Scientist: The target is the endoribonuclease YbeY from Pseudobdellovibrionaceae, and the binder is an 89-residue minibinder.

Target: MKVNIVNEPEKLLSAPQLKKLVQRICRYFAVKKIRNRQMLLKKKELTVVFLSRAEMKTINYQFRKKNKPTDILSFASGDPESLGELLLCLPVLEEQAKRQQHSLQHETAYMLIHGILHLLGYDHELSKAEEQLMFRLQDRCFEEISRLFRSNIQSNST

Starting design: SDEEYIPELRRKIRRALEAAARAIRESRHDSEEARAFREASRPELARIARRLRNPRPSLLTLLEFYLMAQYILIQTLSGNPDPSVPVAH

Predicted structure:
């Protein structure tokens, strides 16, 4: 799967490192017994876009009628070639990482996993059982990803 | 880079507009909600097509065009428009 990174922030990870991270998340789920995993095998591209607070607020208002930024938005695609678009707001992720005493890389990786599961059709707001399932999938993927990216994702946790 | 992505994004917008317009024409979803959504969507697609031709919009504006065209396409194909899409954390 081709991964497009747009507006990658300098203080997070390089564009090649972000592509590798996203591709590894996709490969992780492609071999699991999960909803719509065939999309990970068939779709040719996924796009990740980083936005400022003002930019995210604009899109969040346009599509969700929420006049505030948010951390991530997941847009499914009607294009048979595309898994979709993940829009991330790094300043919001920075605030969340500080509050939860995680590195920015930790928070970003967790949100990318979360966004990919949404693109596969998971929705934690549907039921408590769906929420618990989604959190388990996220946590297990994050553990695997953290092992592979140890120096880049968890270095700021201390 | 943004320079390489903008031409690709413009091509994606054109394809998305064509696909969304085709989905509207070929839709068999006849509920009042589905028909109302298609009627509201037609002028929106036309507006995007016009703005894409003349002024050179910012990257954010191009992204908004693309996301709106894809949103219209997906909701038209589903026949059951859902205002909770896209999904937030």
């Amino acid at each position: 799967m081709k991964v497009n990174i747009v507006n990658e922030p300098e203080k997070l990870l390089s564009a090649p490192q972000l592509k590798k991270l996203v591709q590894r998340i996709c490969r992780y789920f492609a071999v699991k017994k999960i909803r719509n995993r065939q999309m990970l095998l068939k779709k040719k591209e996924l796009t990740v876009v980083f936005l400022s607070r003002a930019e995210m607020k604009t899109i969040n208002y346009q599509f969700r009628k929420k006049n505030k930024p948010t951390d991530i938005l997941s847009f499914a695609s009607g294009d048979p070639e595309s898994l979709g678009e993940l829009l991330l707001c790094l300043p919001v992720l920075e605030e969340q990482a500080k509050r939860q005493q995680h590195s920015l890389q930790h928070e970003t990786a967790y949100m990318l996993i979360h966004g990919i599961l949404h693109l596969l059709g998971y929705d934690h707001e549907l039921s408590k059982a769906e929420e618990q399932l989604m959190f388990r999938l996220q946590d297990r993927c994050f553990e695997e990803i953290s092992r592979l990216f140890r120096s880049n994702i968890q270095s700021n946790s201390t | 880079s943004d320079e390489e992505y903008i031409p690709e994004l413009r091509r994606k917008i054109r394809r998305a507009l064509e696909a969304a317009a085709r989905a509207i024409r070929e839709s068999r979803h006849d509920s009042e909600e589905a028909r109302a959504f298609r009627e509201a969507s037609r002028p929106e697609l036309a507006r995007i097509a016009r703005r894409l031709r003349n002024p050179r919009p910012s990257l954010l504006t191009l992204l908004e065009f693309y996301l709106m065209a894809q949103y219209i396409l997906i909701q038209t194909l589903s026949g059951n428009p859902d205002p909770s899409v896209p999904v937030a954390h």

How does the binder sit?

Colleague: Its first helix lies against the target's strands, with binder E8 and K12 forming salt bridges to target K2 and E45. Its third helix lays L60, L63, L67 and M68 across a largely hydrophobic surface including target I59, F63, F75 and L87. Its tail runs beside target S74 toward H114 and H118. All structures and binding changes here are a model's predictions, not measurements.

Scientist: Binder L67 touches target I59, F63, F75 and E85. What does L67F do?

Colleague: Predicted affinity is about the same, so leucine stays. The phenylalanine trades target I59 for L87, while binder Y71 loses target F63. The larger ring seems to redistribute contacts without improving the fit.

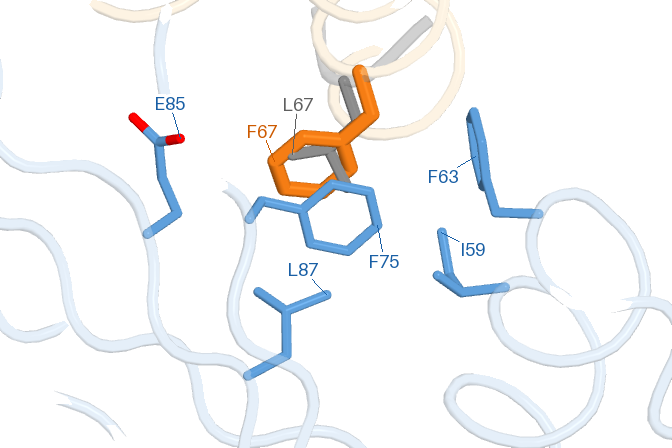
Binder L67F beside target I59, F63, F75, E85 and L87, with the old side chain gray, the new one orange and target residues blue. Throughout, dashed lines are the polar contacts of just the one model drawn; the text goes by what most predictions agree on, which may be fewer bonds.

Scientist: And L60I with A88P? Binder L60 rests against target E55 and I59, and A88 against target R64.

Colleague: There is no real predicted change, and neither is kept. Isoleucine preserves leucine's partners. The new proline meets target S74 and H118, but binder P86 loses target F63, R64 and F75, so the tail's changes may cancel.

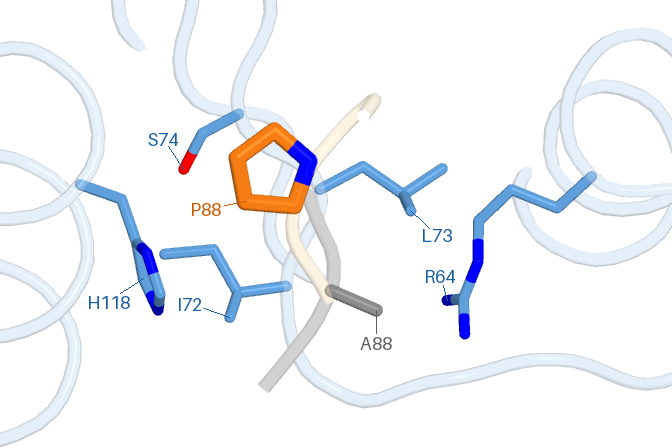
Binder A88P with target R64, I72, L73, S74 and H118.

Scientist: What about K12M with V85L? Binder K12 pairs with target E45, while V85 only grazes target F63.

Colleague: That variant brings a large predicted loss. Methionine is uncharged and merely brushes target E45 and T47, and binder L85 remains peripheral. The missing salt bridge is the likeliest cause, although the substitutions are not separated.

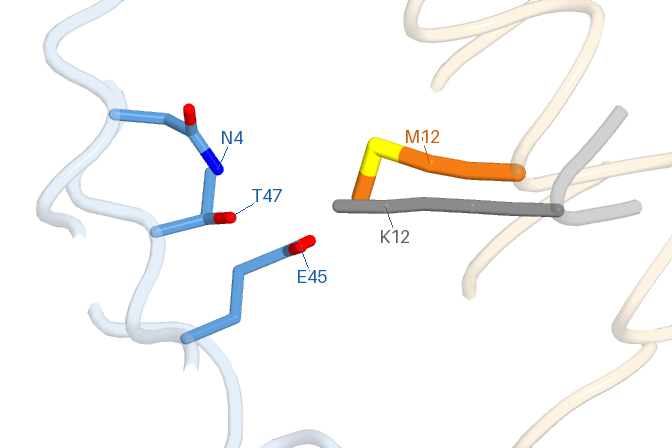
Binder K12M with target N4, E45 and T47.

Scientist: Binder L60 covers target E55 and I59, and M68 lies against target Q62 and F63. How do L60P and M68Q fare together?

Colleague: Predicted affinity is lower. Proline keeps only target E55, and glutamine hydrogen-bonds to target Q62 but leaves F63. Both give up hydrophobic contact, and proline can also disturb a helix, so either could be responsible.

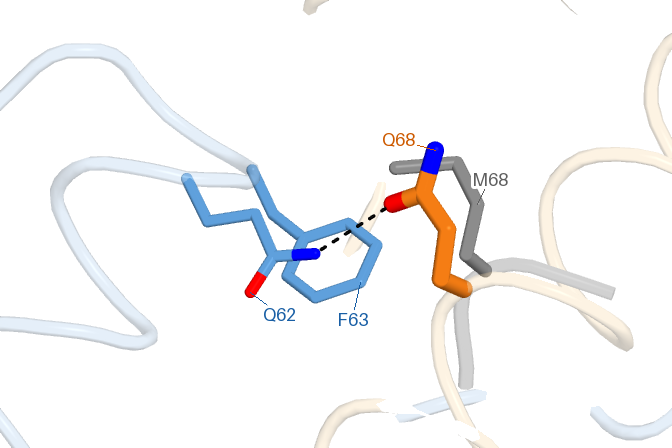
Binder M68Q with target Q62 and F63.

Scientist: Suppose the substitutions are M68A and V85R, replacing the binder methionine on target Q62 and F63 and the valine at the edge of F63.

Colleague: Predicted binding holds level, and the starting design remains the running best. Alanine still touches target F63, while arginine only skims target F63 and D123. Methionine's full length appears dispensable, at least in this pairing.

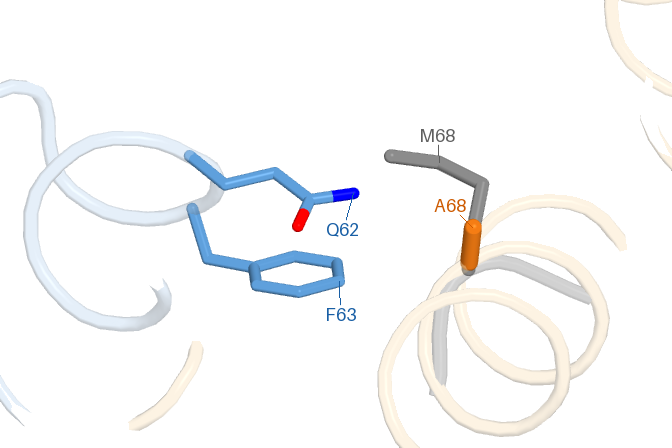
Binder M68A with target Q62 and F63.

Scientist: Binder A88 sits against target R64. What happens with A88K?

Colleague: It gives a predicted gain and becomes the running best. Lysine forms a salt bridge with target D123, lies along H118 and makes a backbone hydrogen bond to S74. Binder P86 now bonds to the backbone of target A76, while binder V87 takes over its contacts with target F63 and R64. The long, positive side chain plausibly anchors the tail where it can pair with the target's strand.

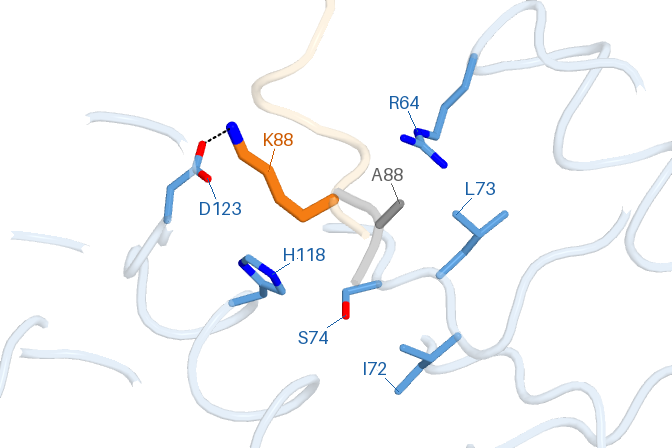
Binder A88K with target R64, I72, L73, S74, H118 and D123.

Scientist: With K88 carried forward, binder P86 has that backbone bond to target A76. What does P86V do?

Colleague: The result is a predicted loss, so proline stays. Valine makes only glancing contact with target L73 and S74. Binder V87 loses target F63 and F75, and K88 loses its backbone pairing with target S74. The tail seems to slip, perhaps because proline's rigid ring helps position it in this design.

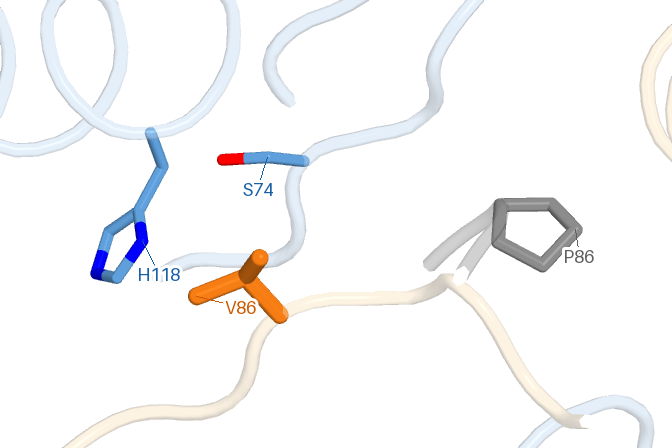
Binder P86V with target S74 and H118, the old binder laid onto the new pose.

Scientist: How about K12E with M68K? Binder K12 bridges to target E45, and M68 contacts target Q62 and F63.

Colleague: Predicted affinity is lower than for the running best. Glutamate puts a negative charge beside target E45, and the new lysine hardly reaches Q62 or F63. Repulsion and lost packing may both contribute. Still, the drop is smaller than for K12M with V85L, so charge at binder position 12 alone doesn't explain the sizes.

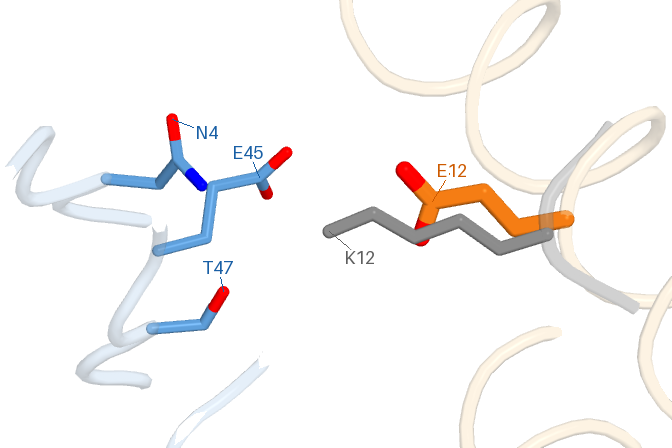
Binder K12E with target N4, E45 and T47.

Scientist: Binder L59 has only faint contact with target V6 and N7. What comes of L59I?

Colleague: The prediction hardly moves, and leucine is retained. Isoleucine settles against target V6, and binder Y5 gains target N4, but binder L60 and L67 both lose target I59. Closer packing in one area may be offset in another.

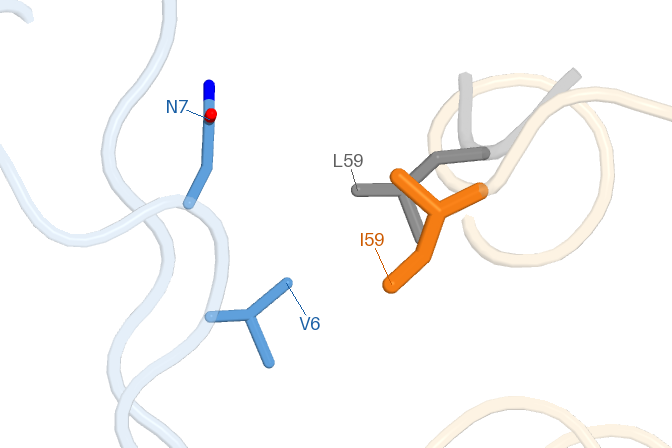
Binder L59I with target V6 and N7.

Scientist: And H89K? Binder H89 touches target R64, hydrogen-bonds to T70 and D71, and uses its backbone to bond to H114 and H118.

Colleague: Predicted affinity is essentially unchanged, so histidine stays. Lysine forms a salt bridge with target D71 and preserves the bonds to both target histidines. One polar interaction apparently stands in for another.

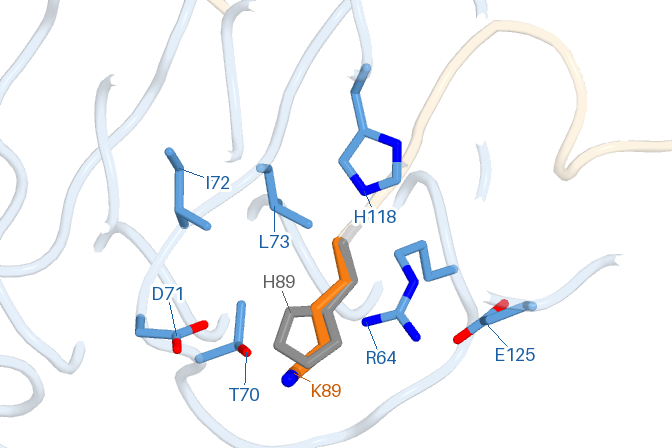
Binder H89K with target R64, T70, D71, I72, L73, H118 and E125.

Scientist: What of L60F with P86V? Binder L60 meets target E55 and I59, and P86 pairs with the backbone of target A76.

Colleague: Predicted affinity is higher, and both substitutions enter the running best. Phenylalanine adds target L51 and T58 to leucine's partners. Valine keeps the A76 bond this time, although binder K88 loses its salt bridge to target D123. Since P86V alone is a predicted loss, the ring's broader packing probably drives the gain, but L60F is never seen on its own.

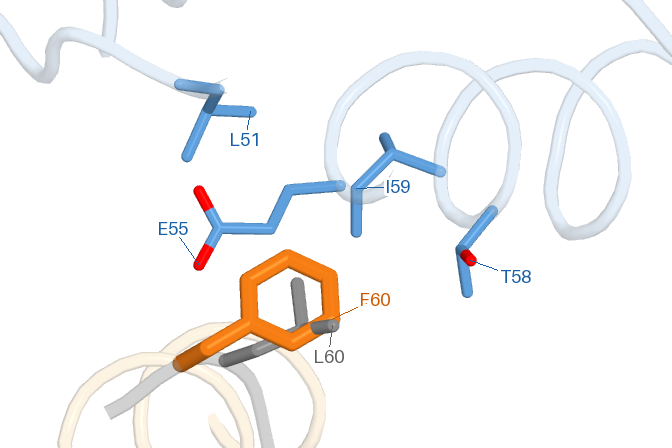
Binder L60F with target L51, E55, T58 and I59.

Scientist: Binder D2 bonds to the backbone of target N7 and lies near the like charge of target E8. Binder E64 skirts target T58, I59 and Q62. What do D2N and E64L do?

Colleague: Together they make little predicted difference and are not kept. Asparagine removes the charge conflict and adds a bond to the side chain of target N7. Leucine reaches target F63 as binder V87 loses it, possibly an even exchange.

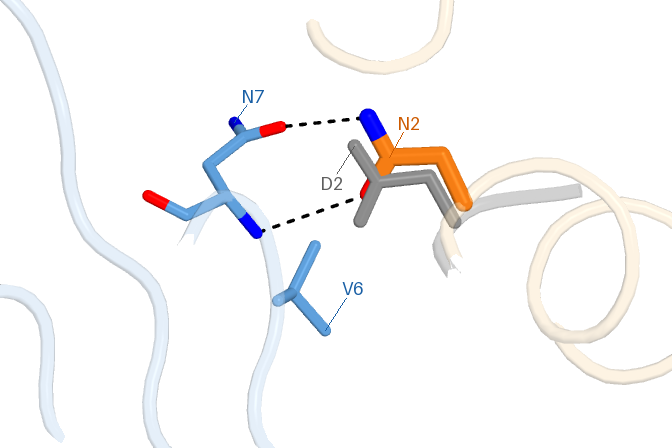
Binder D2N with target V6 and N7.

Scientist: Binder K88 still bonds to target S74 and lies along H118 and D123. How does K88F fare?

Colleague: It produces a predicted loss. The ring moves to target M111, H114 and F135, the backbone bonds to target S74 and A76 disappear, and binder V87 leaves target F63 and F75. The new hydrophobic contacts seem too little to repay displacing the tail.

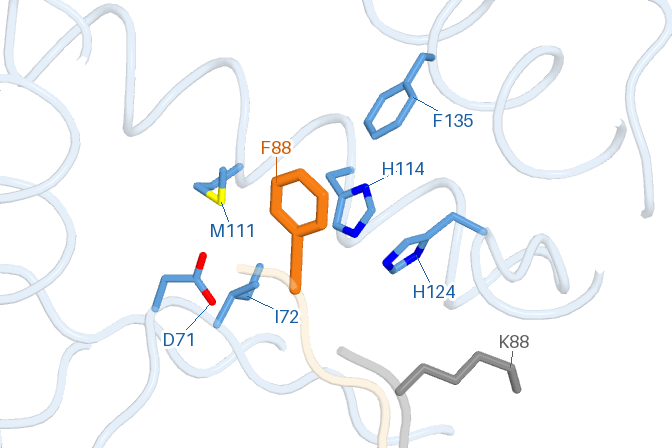
Binder K88F with target D71, I72, M111, H114, H124 and F135, the old binder laid onto the new pose.

Scientist: What about H89T, given the binder histidine's bonds to target T70, D71, H114 and H118?

Colleague: Neither a gain nor a loss is predicted, and the running best stands. Threonine bonds to the backbone of target I72 and keeps the contacts with R64 and H114. As with lysine, this site seems to offer alternative polar partners.

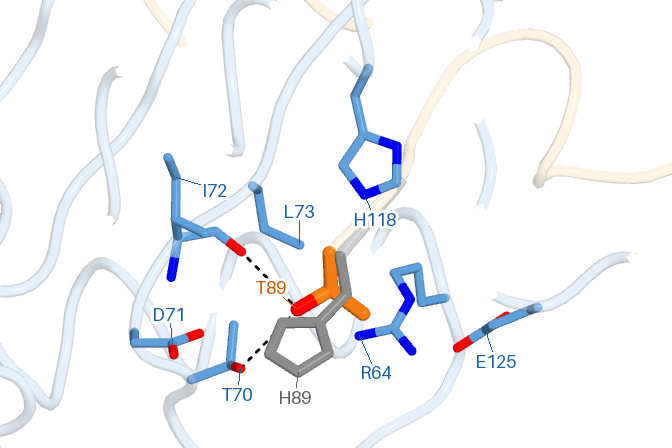
Binder H89T with target R64, T70, D71, I72, L73, H118 and E125.

Scientist: And D2N with Q75N? Binder D2 sits by target N7 and E8, while binder Q75 has no lasting target contact.

Colleague: This variant is about level in predicted affinity, so neither is adopted. Binder N2 hydrogen-bonds to target N7, N75 stays unengaged, and K88 regains its salt bridge to target D123. The contacts don't explain why these more favorable charge arrangements bring no benefit.

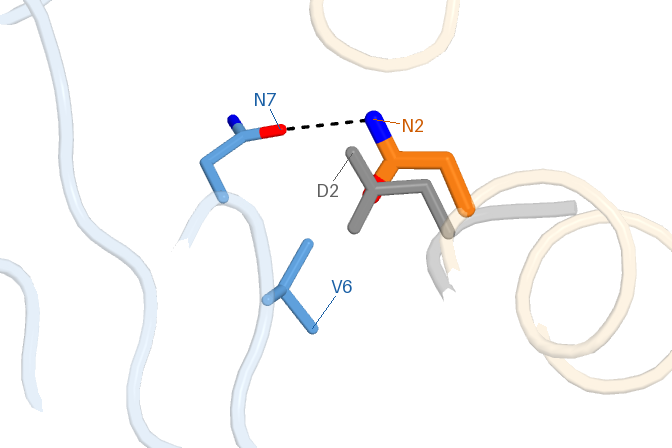
Binder D2N beside target V6 and N7.

Scientist: Binder E64 is at the fringe of target T58, I59 and Q62, and binder L77 has no regular target partner. What happens with E64L and L77R?

Colleague: Predicted affinity falls, and both are dropped. Leucine scarcely meets target I59, while arginine bonds to the backbone of target G78. The bond to target A76 shifts from binder V86 to V85, and V87 loses target F63 and R64, suggesting a tail out of register. E64L is tolerated alongside D2N, so suspicion leans toward L77R or the combination.

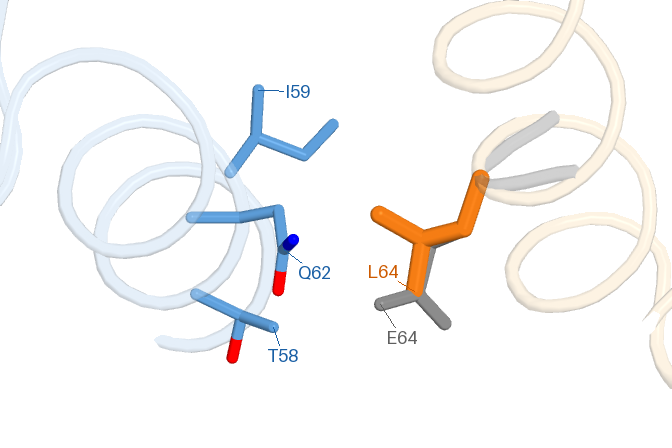
Binder E64L with target T58, I59 and Q62.

Scientist: Which design is best overall?

Colleague: The one carrying L60F, P86V and A88K. It shows a large predicted gain over the start, and its interface is modelled with confidence.

Final design: SDEEYIPELRRKIRRALEAAARAIRESRHDSEEARAFREASRPELARIARRLRNPRPSLFTLLEFYLMAQYILIQTLSGNPDPSVVVKH

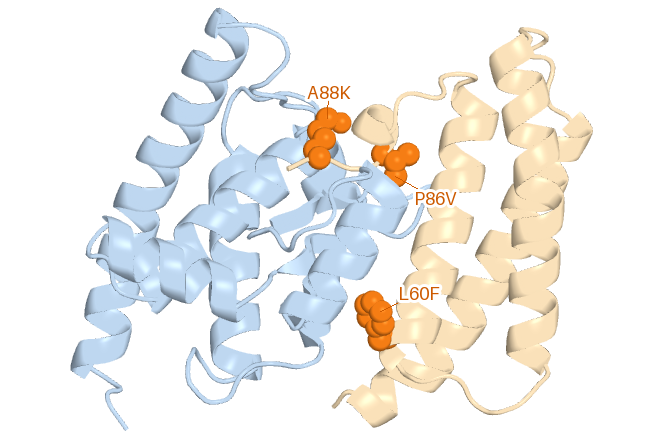
The final complex, with the target pale blue, the binder pale orange and side chains that differ from the start as orange spheres.

Scientist: So what does this target want from a binder?

Colleague: The predictions favor a hydrophobic face on the binder's third helix, with an aromatic ring at position 60 spanning target L51, E55, T58 and I59, and nonpolar residues at 67 and 68 against target F63. They also favor lysine at binder position 12, opposite target E45.

The tail does best with its backbone paired to target S74 and A76, binder V87 against target F63 and F75, and lysine at 88 beside target H118 and D123. Binder position 89 accepts histidine, lysine or threonine, while valine at 86 is favored only in company with F60.

The predictions argue against phenylalanine at binder position 88 and other changes that undo the tail's pairing, even when they add contacts. More tentatively, since the evidence comes from paired substitutions, they disfavor removing binder K12, proline at 60, glutamine or lysine at 68, and arginine at 77.